# Mutations in an antibody Fv against a LuxR family regulator

The target is a regulatory LuxR family protein from Enterobacteriaceae.

Target sequence: MDVLINGSLNNCHKLFPELTIWQLEIMVLYSAGLTQKEIASIKKISKQAVSKALNDSKDRYHLENLESIRYVFIARRLSHIPF

Starting Fv, numbered sequentially along each chain: VH: DVQLQESGPSLVKPSQTLSLTCSVTGDSITNDYWSWIRKFPGNRLEYMGYVESSESAVYNPSLKSRISITRDTSKNQYYLDLNSVTTEDTATYYCANEQLDYWGQGTLVTVSA VL: DIVLTQSPATLSVTPGNSVSLSCRASQSISDILHWYQQKSHESPRLLIKYASTRESGIPSRFRGRGRGTRFRLSINSVETEDFGMYFCQQRKSFPYTFGGGTKLEIK

Here is the predicted structure of the unmutated complex.
């Protein structure tokens, strides 16, 4: 059960077109505060698959560290919330 | 090594449903998202849609009312159903992961009366 | 839908010479353009992702460049194994679309 993500990521993906949908799913979970180990456990995938998705995302955005992935996610989501 | 193989009929009559299976070996289908692509005569490629780990699917709007992509994790397979086919649906059908870095060999499906 | 126009439709070349293939997008797609090769009787093979990044195992004679609406794939010193179809694909906006292809054939 994935209580953290409910439904398709297709609309969220419009804000992050630089990533694959798979990478986006991992980025969403990581940005929610989960560790790589927790993501691997919840998704029932290897820690290496999680690490690859996060590092590919970091490299795609030319970031210096994984923590900055969370900043990209938050900034784009906040800048696109209608008021 | 991840390998994909399409299976299903090579000939379908107009108005019937085209149903294809993609069998995945070398990895679990839960570790990726999975898509169908077709190549028409004349080398035109069309991205048909994909299925996510949540079993939600996203379809090309040109096909949305006719297409269904589903998966079965216990068999490590995913499926294409395309309803109400016409001769314009004659194409080589490929299964692939969502990033398109693993492809099946392709299967030609001819729609003919 | 974003339309990708590939040119030329056919490119004849003698092995050892270099070629350049063009892909033009109907609107900006940043660098979210990928190149595929398809040889006779084979499935497509990813060559270049994000305009310029070679996929693992792809020879260095393949180079991609471009951003926005104009993209090129260069093949330096074409080898006999390089003949076949080349397709570009955008993944900026769903539905993802492909160009019409360029056939690379022996002169």
């Amino acid at each position: 059960m994935d209580v953290l993500i409910n439904g398709s990521l297709n609309n969220c993906h419009k804000l992050f077109p630089e990533l694959t949908i798979w990478q986006l799913e991992i980025m969403v979970l990581y940005s929610a505060g989960l560790t790589q180990k927790e993501i691997a456990s919840i998704k029932k995938i290897s820690k290496q698959a999680v690490s690859k998705a996060l590092n590919d995302s970091k490299d795609r955005y030319h970031l210096e560290n994984l923590e900055s992935i969370r900043y990209v996610f938050i900034a784009r989501r906040l800048s696109h919330i209608p008021f | 090594d991840v390998q994909l193989q399409e299976s299903g009929p090579s000939l379908v009559k107009p108005s019937q449903t085209l149903s294809l299976t993609c069998s995945v070996t070398g990895d679990s289908i839960t570790n990726d998202y999975w898509s169908w692509i077709r190549k028409f005569p004349g080398n035109r490629l069309e991205y048909m849609g994909y299925v996510e780990s949540s079993e939600s699917a996203v379809y090309n709007p040109s096909l949305k009312s006719r297409i269904s992509i589903t998966r079965d994790t216990s068999k490590n397979q995913y499926y294409l159903d395309l309803n109400s086919v016409t001769t314009e649906d004659t194409a080589t059908y490929y299964c692939a992961n969502e990033q398109l870095d693993y492809w099946g060999q392709g299967t030609l499906v001819t729609v003919s009366a | 839908d974003i339309v990708l126009t590939q040119s030329p439709a056919t490119l004849s070349v003698t092995p050892g010479n270099s070629v350049s293939l063009s892909c033009r997008a109907s609107q900006s797609i940043s660098d979210i353009l990928h190149w595929y090769q398809q040889k006779s009787h084979e499935s497509p093979r990813l060559l270049i992702k994000y305009a310029s990044t070679r996929e693992s195992g792809i020879p260095s004679r393949f180079r991609g460049r471009g951003r926005g609406t104009r993209f090129r794939l260069s093949i330096n010193s074409v080898e006999t194994e390089d003949f076949g179809m080349y397709f570009c694909q955008q993944r900026k906006s769903f539905p993802y679309t492909f160009g019409g292809g360029t056939k690379l054939e022996i002169k």

All structures here are computed, as is every verdict on whether a mutation strengthens, weakens or preserves binding; nothing is measured.

## Heavy E98->H

Heavy E98->H, in CDR-H3, is predicted to bind more weakly than the starting design, which remains the incumbent. The glutamate lies against target I21, at the start of a helix. The mutant has no reliable pose, but a ring may fit there less well than a flexible acid.

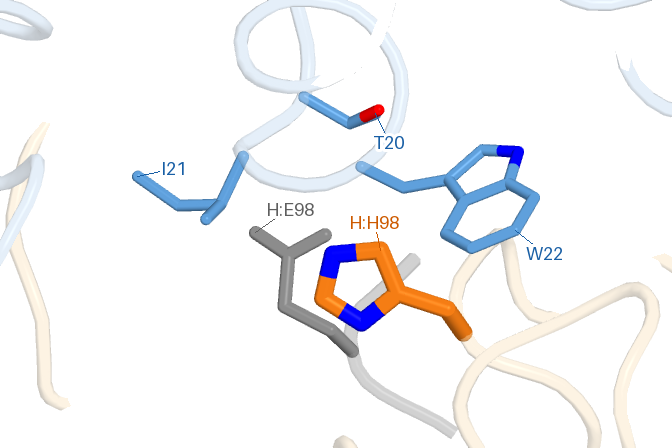
Heavy E98->H beside target T20, I21 and W22, with the old side chain gray, the new one orange and target residues blue. These views use one predicted model apiece and draw its polar contacts as dashes; the text goes by what most predictions agree on, which may be fewer bonds.

## Heavy Y33->W/heavy S56->K/light Y96->L

The mutant heavy Y33->W/heavy S56->K/light Y96->L is predicted to destabilize the complex and is set aside. In CDR-H1, heavy Y33 rests against target I21, W22 and E25 and hydrogen-bonds to E25. Heavy S56 meets target S8, while light Y96 grazes target H13 and I21. Losing the tyrosine hydroxyl at heavy 33 could matter, but the mutant's placement is uncertain and the mutations cannot be separated.

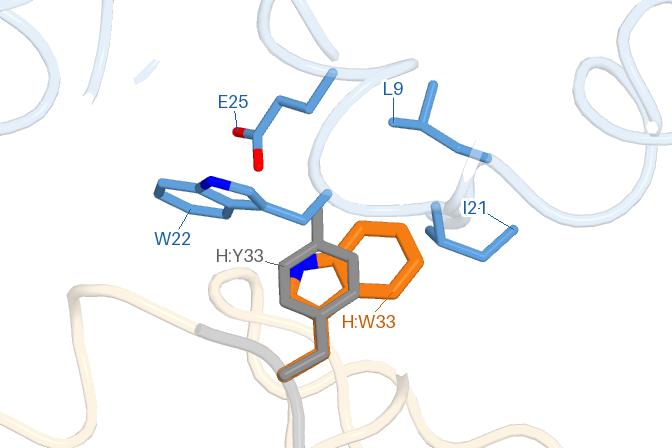
Heavy Y33->W, overlaid on the incumbent's pose, with target L9, I21, W22 and E25.

## Light I32->T

With light I32->T, the Fv is predicted to bind more weakly, so isoleucine stays. This CDR-L1 residue covers P17 and E18 in a target loop. No dependable pose emerges, though the smaller, polar threonine plausibly offers the proline less hydrophobic surface.

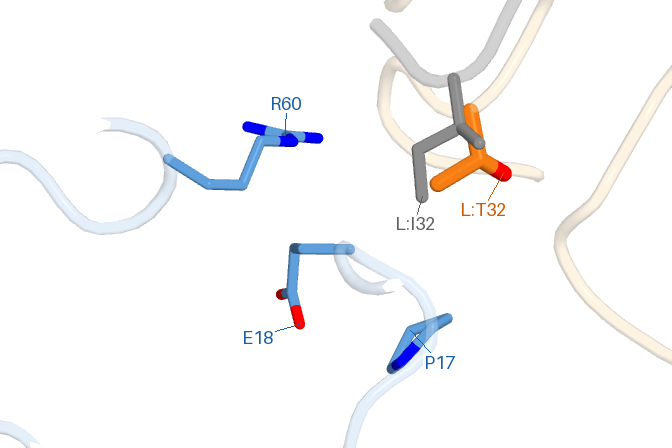
Light I32->T near target P17, E18 and R60.

## Heavy N31->S/heavy Q99->L/light I32->Y

Combining heavy N31->S/heavy Q99->L/light I32->Y is predicted to destabilize the complex, and none is kept. The original residues contact target I45, T20 and the P17–E18 pair, respectively. The mutant removes amides from CDR-H1 and CDR-H3 and puts a large ring in CDR-L1. Without a trustworthy pose, the cost cannot be assigned to any one of these.

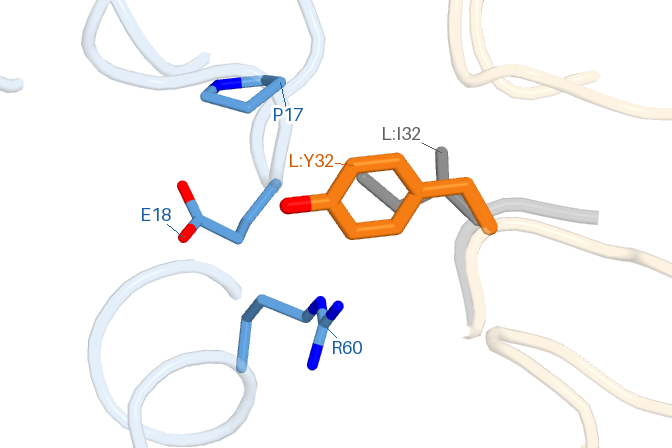
Light I32->Y near target P17, E18 and R60.

## Heavy E98->F

Heavy E98->F is predicted to bind more weakly, leaving the incumbent in place. Phenylalanine might seem a natural partner for target I21, yet the mutant cannot be placed with confidence. Taken with the histidine result, this suggests that the position needs the glutamate's charge or flexibility more than a ring's surface.

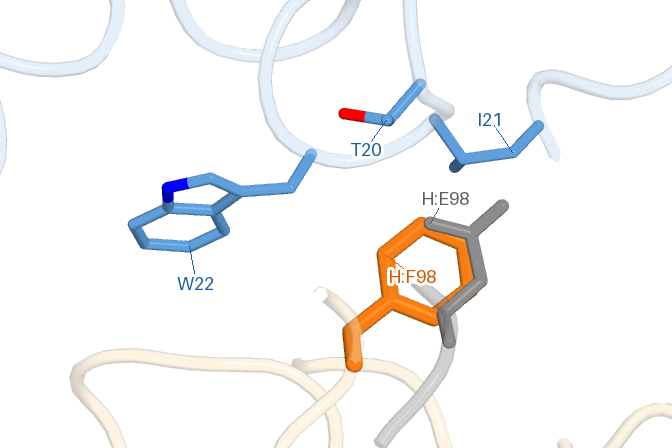
Heavy E98->F with target T20, I21 and W22.

## Heavy V58->H

Destabilization is predicted for heavy V58->H, and it is dropped. The CDR-H2 valine sits against target N10. A larger, polar ring may be hard to accommodate there, but there is no credible pose to confirm this.

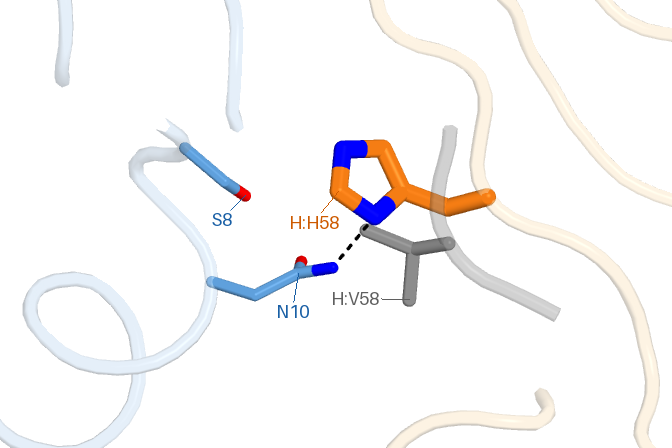
Heavy V58->H beside target S8 and N10.

## Light Y50->K

Light Y50->K is predicted to bind more weakly and is not retained. The CDR-L2 tyrosine lies against target E18 and R60 and hydrogen-bonds to the E18 backbone. Lysine could in principle pair with E18, but it also brings a positive charge near R60. Repulsion is a possible explanation, although the mutant's pose is unresolved.

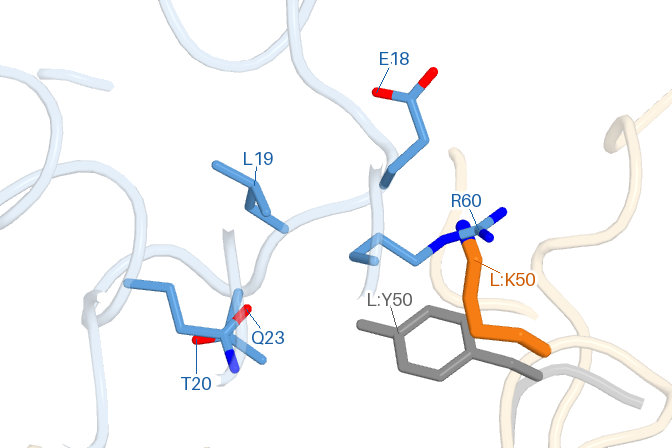
Light Y50->K among target E18, L19, T20, Q23 and R60.

## Heavy D32->N

Heavy D32->N is predicted to bind more tightly and becomes the incumbent. Aspartate and asparagine alike only brush target W22 from CDR-H1. The difference appears elsewhere, as heavy E98 gains a hydrogen bond to the W22 backbone. Removing a nearby negative charge may let that glutamate settle against the start of the target helix.

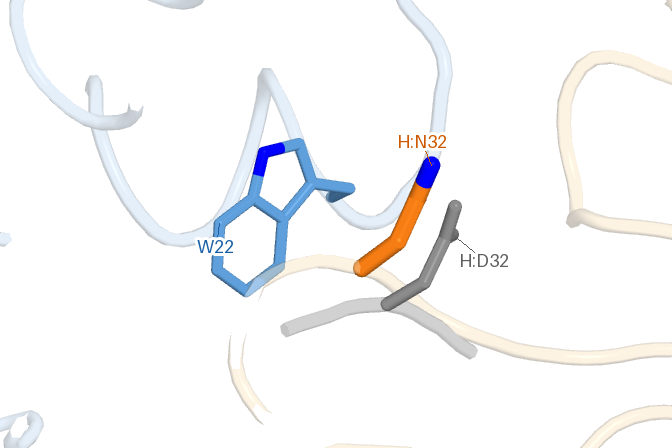
Heavy D32->N next to target W22.

## Heavy T30->S/heavy S53->T/light I32->V

The combination heavy T30->S/heavy S53->T/light I32->V is predicted to destabilize the complex relative to the new incumbent, and is discarded. Heavy T30 skims target W22, K44 and I45, heavy S53 hydrogen-bonds to target E25 and K43, and light I32 covers target P17. Each mutation is conservative, yet together they leave the pose uncertain, and the cause is unclear.

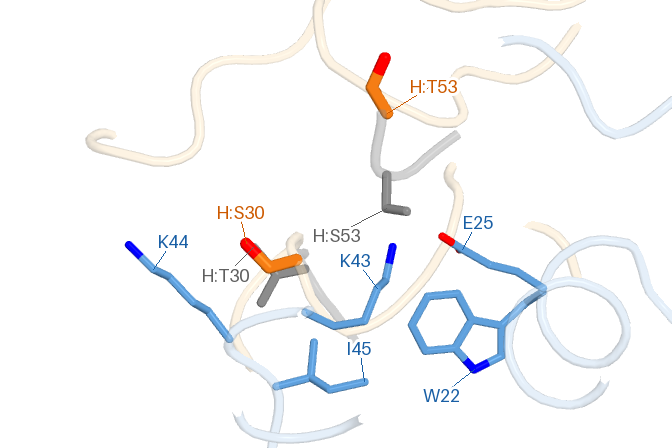
Heavy S53->T and heavy T30->S with target W22, E25, K43, K44 and I45.

## Light Y50->Q

For light Y50->Q, predicted binding is about the same, and the incumbent keeps its tyrosine. Glutamine gives up the contacts with target E18 but stays against target R60 and hydrogen-bonds to it. Meanwhile, heavy N31 trades target I45 for a bond to the target S46 backbone, and heavy E52 loses target S8. The ring thus seems dispensable, which points to charge as the trouble with lysine.

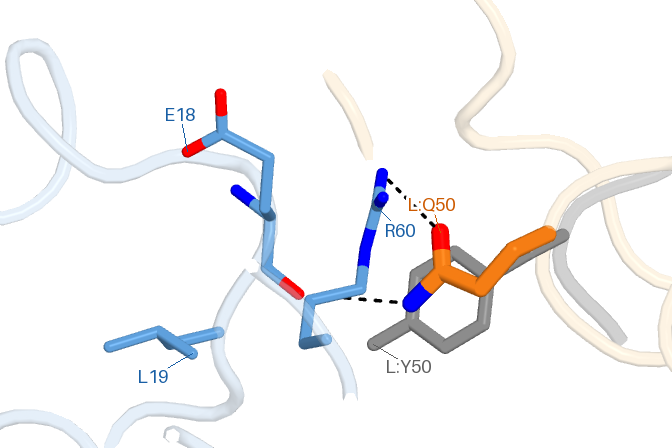
Light Y50->Q with target E18, L19 and R60.

## Heavy Y50->P/heavy S53->H/heavy E98->D

Heavy Y50->P/heavy S53->H/heavy E98->D is predicted to stabilize the complex, and all three pass into the incumbent. In CDR-H2, heavy Y50's contact with target I21 and heavy S53's bonds to target E25 and K43 disappear, and neither replacement makes a persistent contact. Heavy D98 keeps the bond to the target W22 backbone and adds one to target T20, but no longer reaches I21.

Elsewhere, heavy N32 settles against target W22, heavy Q99 bonds to target T20, and heavy N31 moves from target I45 to the S46 backbone. Heavy V58 leaves target N10. The gain may come from a reseating of the heavy-chain loops, but this mutant alone cannot credit any single mutation.

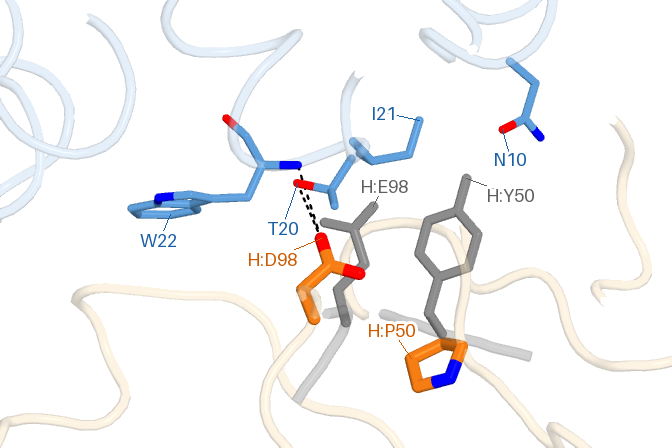
Heavy E98->D and heavy Y50->P with target N10, T20, I21 and W22.

## Heavy H53->S

The reversion heavy H53->S is predicted to bind more weakly, so histidine stays. Serine sits loosely by target I21 and E25, while heavy Y33 and the heavy S54 backbone gain contacts with E25. However, heavy N32 loses its close fit to target W22, and heavy E52 its bond to target S8. Lacking a steady contact of its own, histidine seems to help by positioning its neighbors.

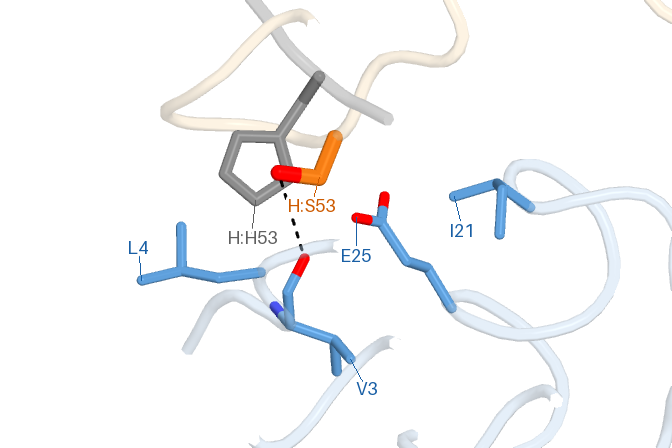
Heavy H53->S with target V3, L4, I21 and E25.

## Heavy N31->S/heavy E52->S/heavy Q99->L

Heavy N31->S/heavy E52->S/heavy Q99->L is predicted to destabilize the complex severely and is abandoned. In the incumbent, these residues hydrogen-bond to the target S46 backbone, S8 and T20, respectively. The serines may be too short to reach, and leucine's side chain cannot hydrogen-bond. All the heavy-chain CDRs are affected at once, and no reliable pose remains to apportion the loss.

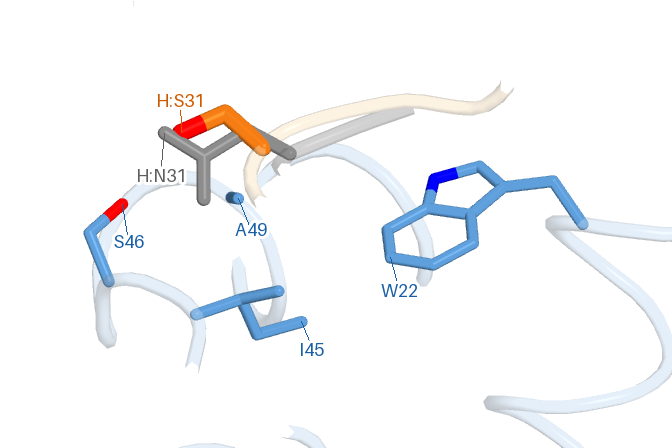
Heavy N31->S near target W22, I45, S46 and A49.

## Heavy N31->G/heavy N32->Y/light Y96->F

The mutant heavy N31->G/heavy N32->Y/light Y96->F is predicted to bind far more weakly, and the incumbent stands. Glycine removes the side chain that meets target S46 and A49, and tyrosine may crowd target W22. Light Y96, in CDR-L3, has only a glancing contact with target H13. The CDR-H1 mutations are therefore the likelier cause, though the new pose is undetermined.

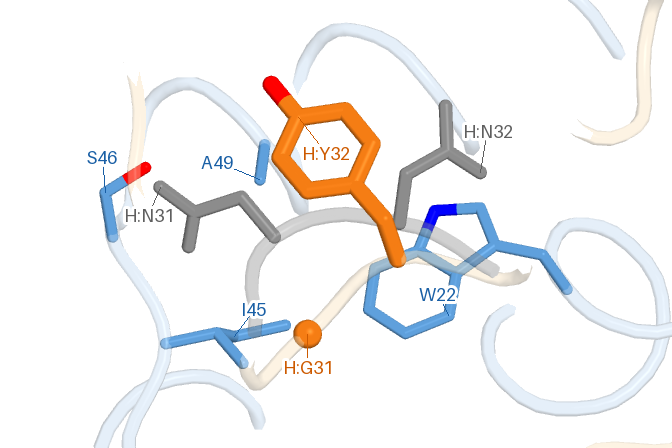
Heavy N31->G and heavy N32->Y, overlaid on the incumbent's pose, with target W22, I45, S46 and A49.

## Heavy N32->D

Heavy N32->D is predicted to destabilize the complex strongly, so asparagine is kept. Aspartate makes only faint contact with target W22. Heavy D98 also loses its bond to the W22 backbone, and heavy Q99 its bond to target T20. Since the two side chains are nearly the same size, this supports the idea that a negative charge here disturbs CDR-H3.

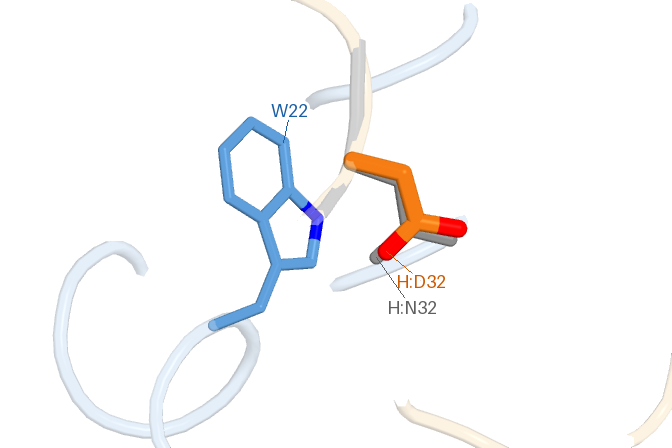
Heavy N32->D next to target W22.

## Heavy N32->D/heavy Y33->K/heavy D98->N

With heavy N32->D/heavy Y33->K/heavy D98->N, the Fv is predicted to bind much more weakly, and nothing is carried forward. The mutant loses the ring lying against target I21 and W22 and neutralizes the acid bonded to target T20 and W22. Its pose is unreliable. Because heavy N32->D is very costly alone, little can be inferred about the other two mutations.

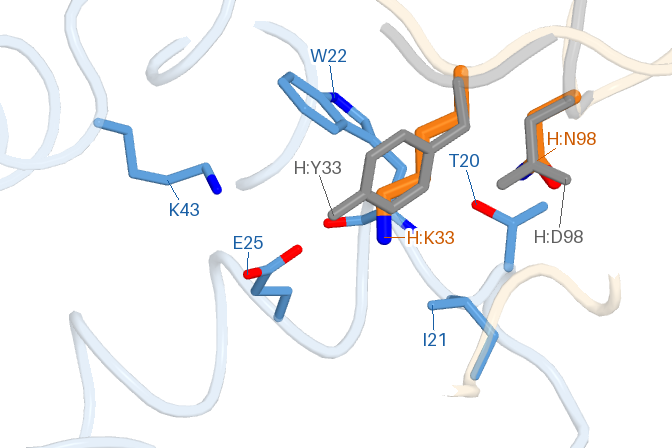
Heavy Y33->K and heavy D98->N, overlaid on the incumbent's pose, with target T20, I21, W22, E25 and K43.

## Heavy E52->S

On its own, heavy E52->S is predicted to bind more weakly, and glutamate remains. The CDR-H2 acid hydrogen-bonds to target S8 and lies against S8 and N10, whereas serine merely grazes target I21. Heavy N32 and heavy D98 also lose their hold on target W22, so the longer side chain may help steady the wider interface.

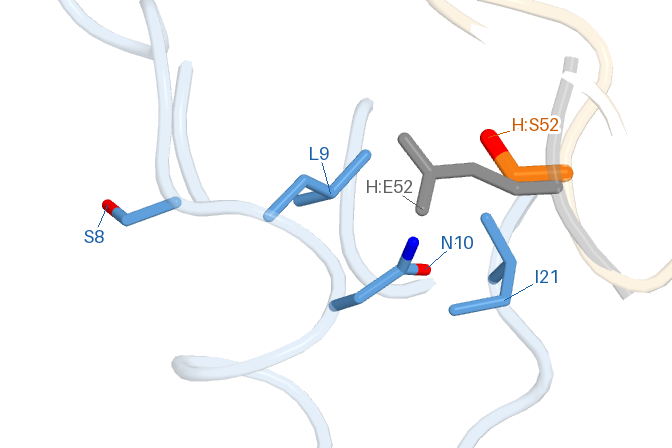
Heavy E52->S with target S8, L9, N10 and I21.

## Heavy D98->E

Heavy D98->E is predicted to bind much more tightly and takes over as the incumbent. Glutamate gives up aspartate's hydrogen bond to target T20, but lies against T20 and I21 and bonds to the backbones of both I21 and W22. Heavy H53 now meets I21 too. The extra methylene probably brings the carboxylate within reach of the free backbone NH groups at the helix's start. The earlier triple mutant thus appears to have gained despite its aspartate.

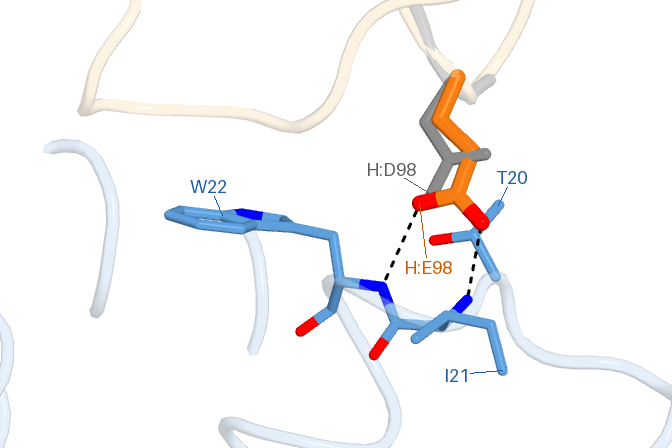
Heavy D98->E with target T20, I21 and W22.

## The resulting design

The best design overall carries heavy D32->N/heavy Y50->P/heavy S53->H. It is predicted to bind far more tightly than the starting Fv, and its interface is modelled with confidence.

Final sequence: VH: DVQLQESGPSLVKPSQTLSLTCSVTGDSITNNYWSWIRKFPGNRLEYMGPVEHSESAVYNPSLKSRISITRDTSKNQYYLDLNSVTTEDTATYYCANEQLDYWGQGTLVTVSA VL: DIVLTQSPATLSVTPGNSVSLSCRASQSISDILHWYQQKSHESPRLLIKYASTRESGIPSRFRGRGRGTRFRLSINSVETEDFGMYFCQQRKSFPYTFGGGTKLEIK

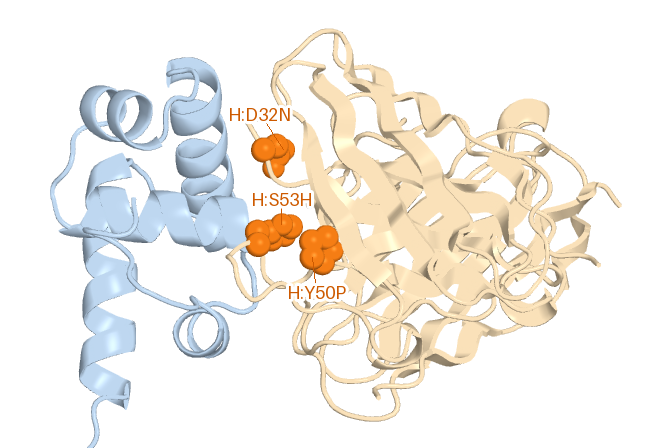
The whole final complex, with the target pale blue, the binder pale orange and the side chains that differ from the start as orange spheres.

## What this target wants from a binder

The predictions favor an interface centered on target T20, I21 and W22. Heavy 98 does best with glutamate, which can cap the helix there, and less well with a shorter acid or a ring. Heavy 32 favors a neutral amide against W22, and aspartate should be avoided. Heavy Y33 covers I21 and W22 and bonds to target E25, while heavy Q99 bonds to T20 and heavy N31 to the target S46 backbone. These three are never mutated alone, so their individual worth is less certain.

In CDR-H2, the predictions prefer a long acid at heavy 52, reaching target S8, and histidine over serine at heavy 53. Heavy P50 accompanies the gains but is never isolated. Valine is preferred to histidine at heavy 58 in the starting design.

On the light chain, they favor hydrophobic I32 against target P17 and E18, and a neutral hydrogen-bonding residue at position 50, either tyrosine or glutamine. Lysine is best avoided there, near target R60. Light D31 forms a salt bridge with R60 and light K92 rests against P17, though neither is tested.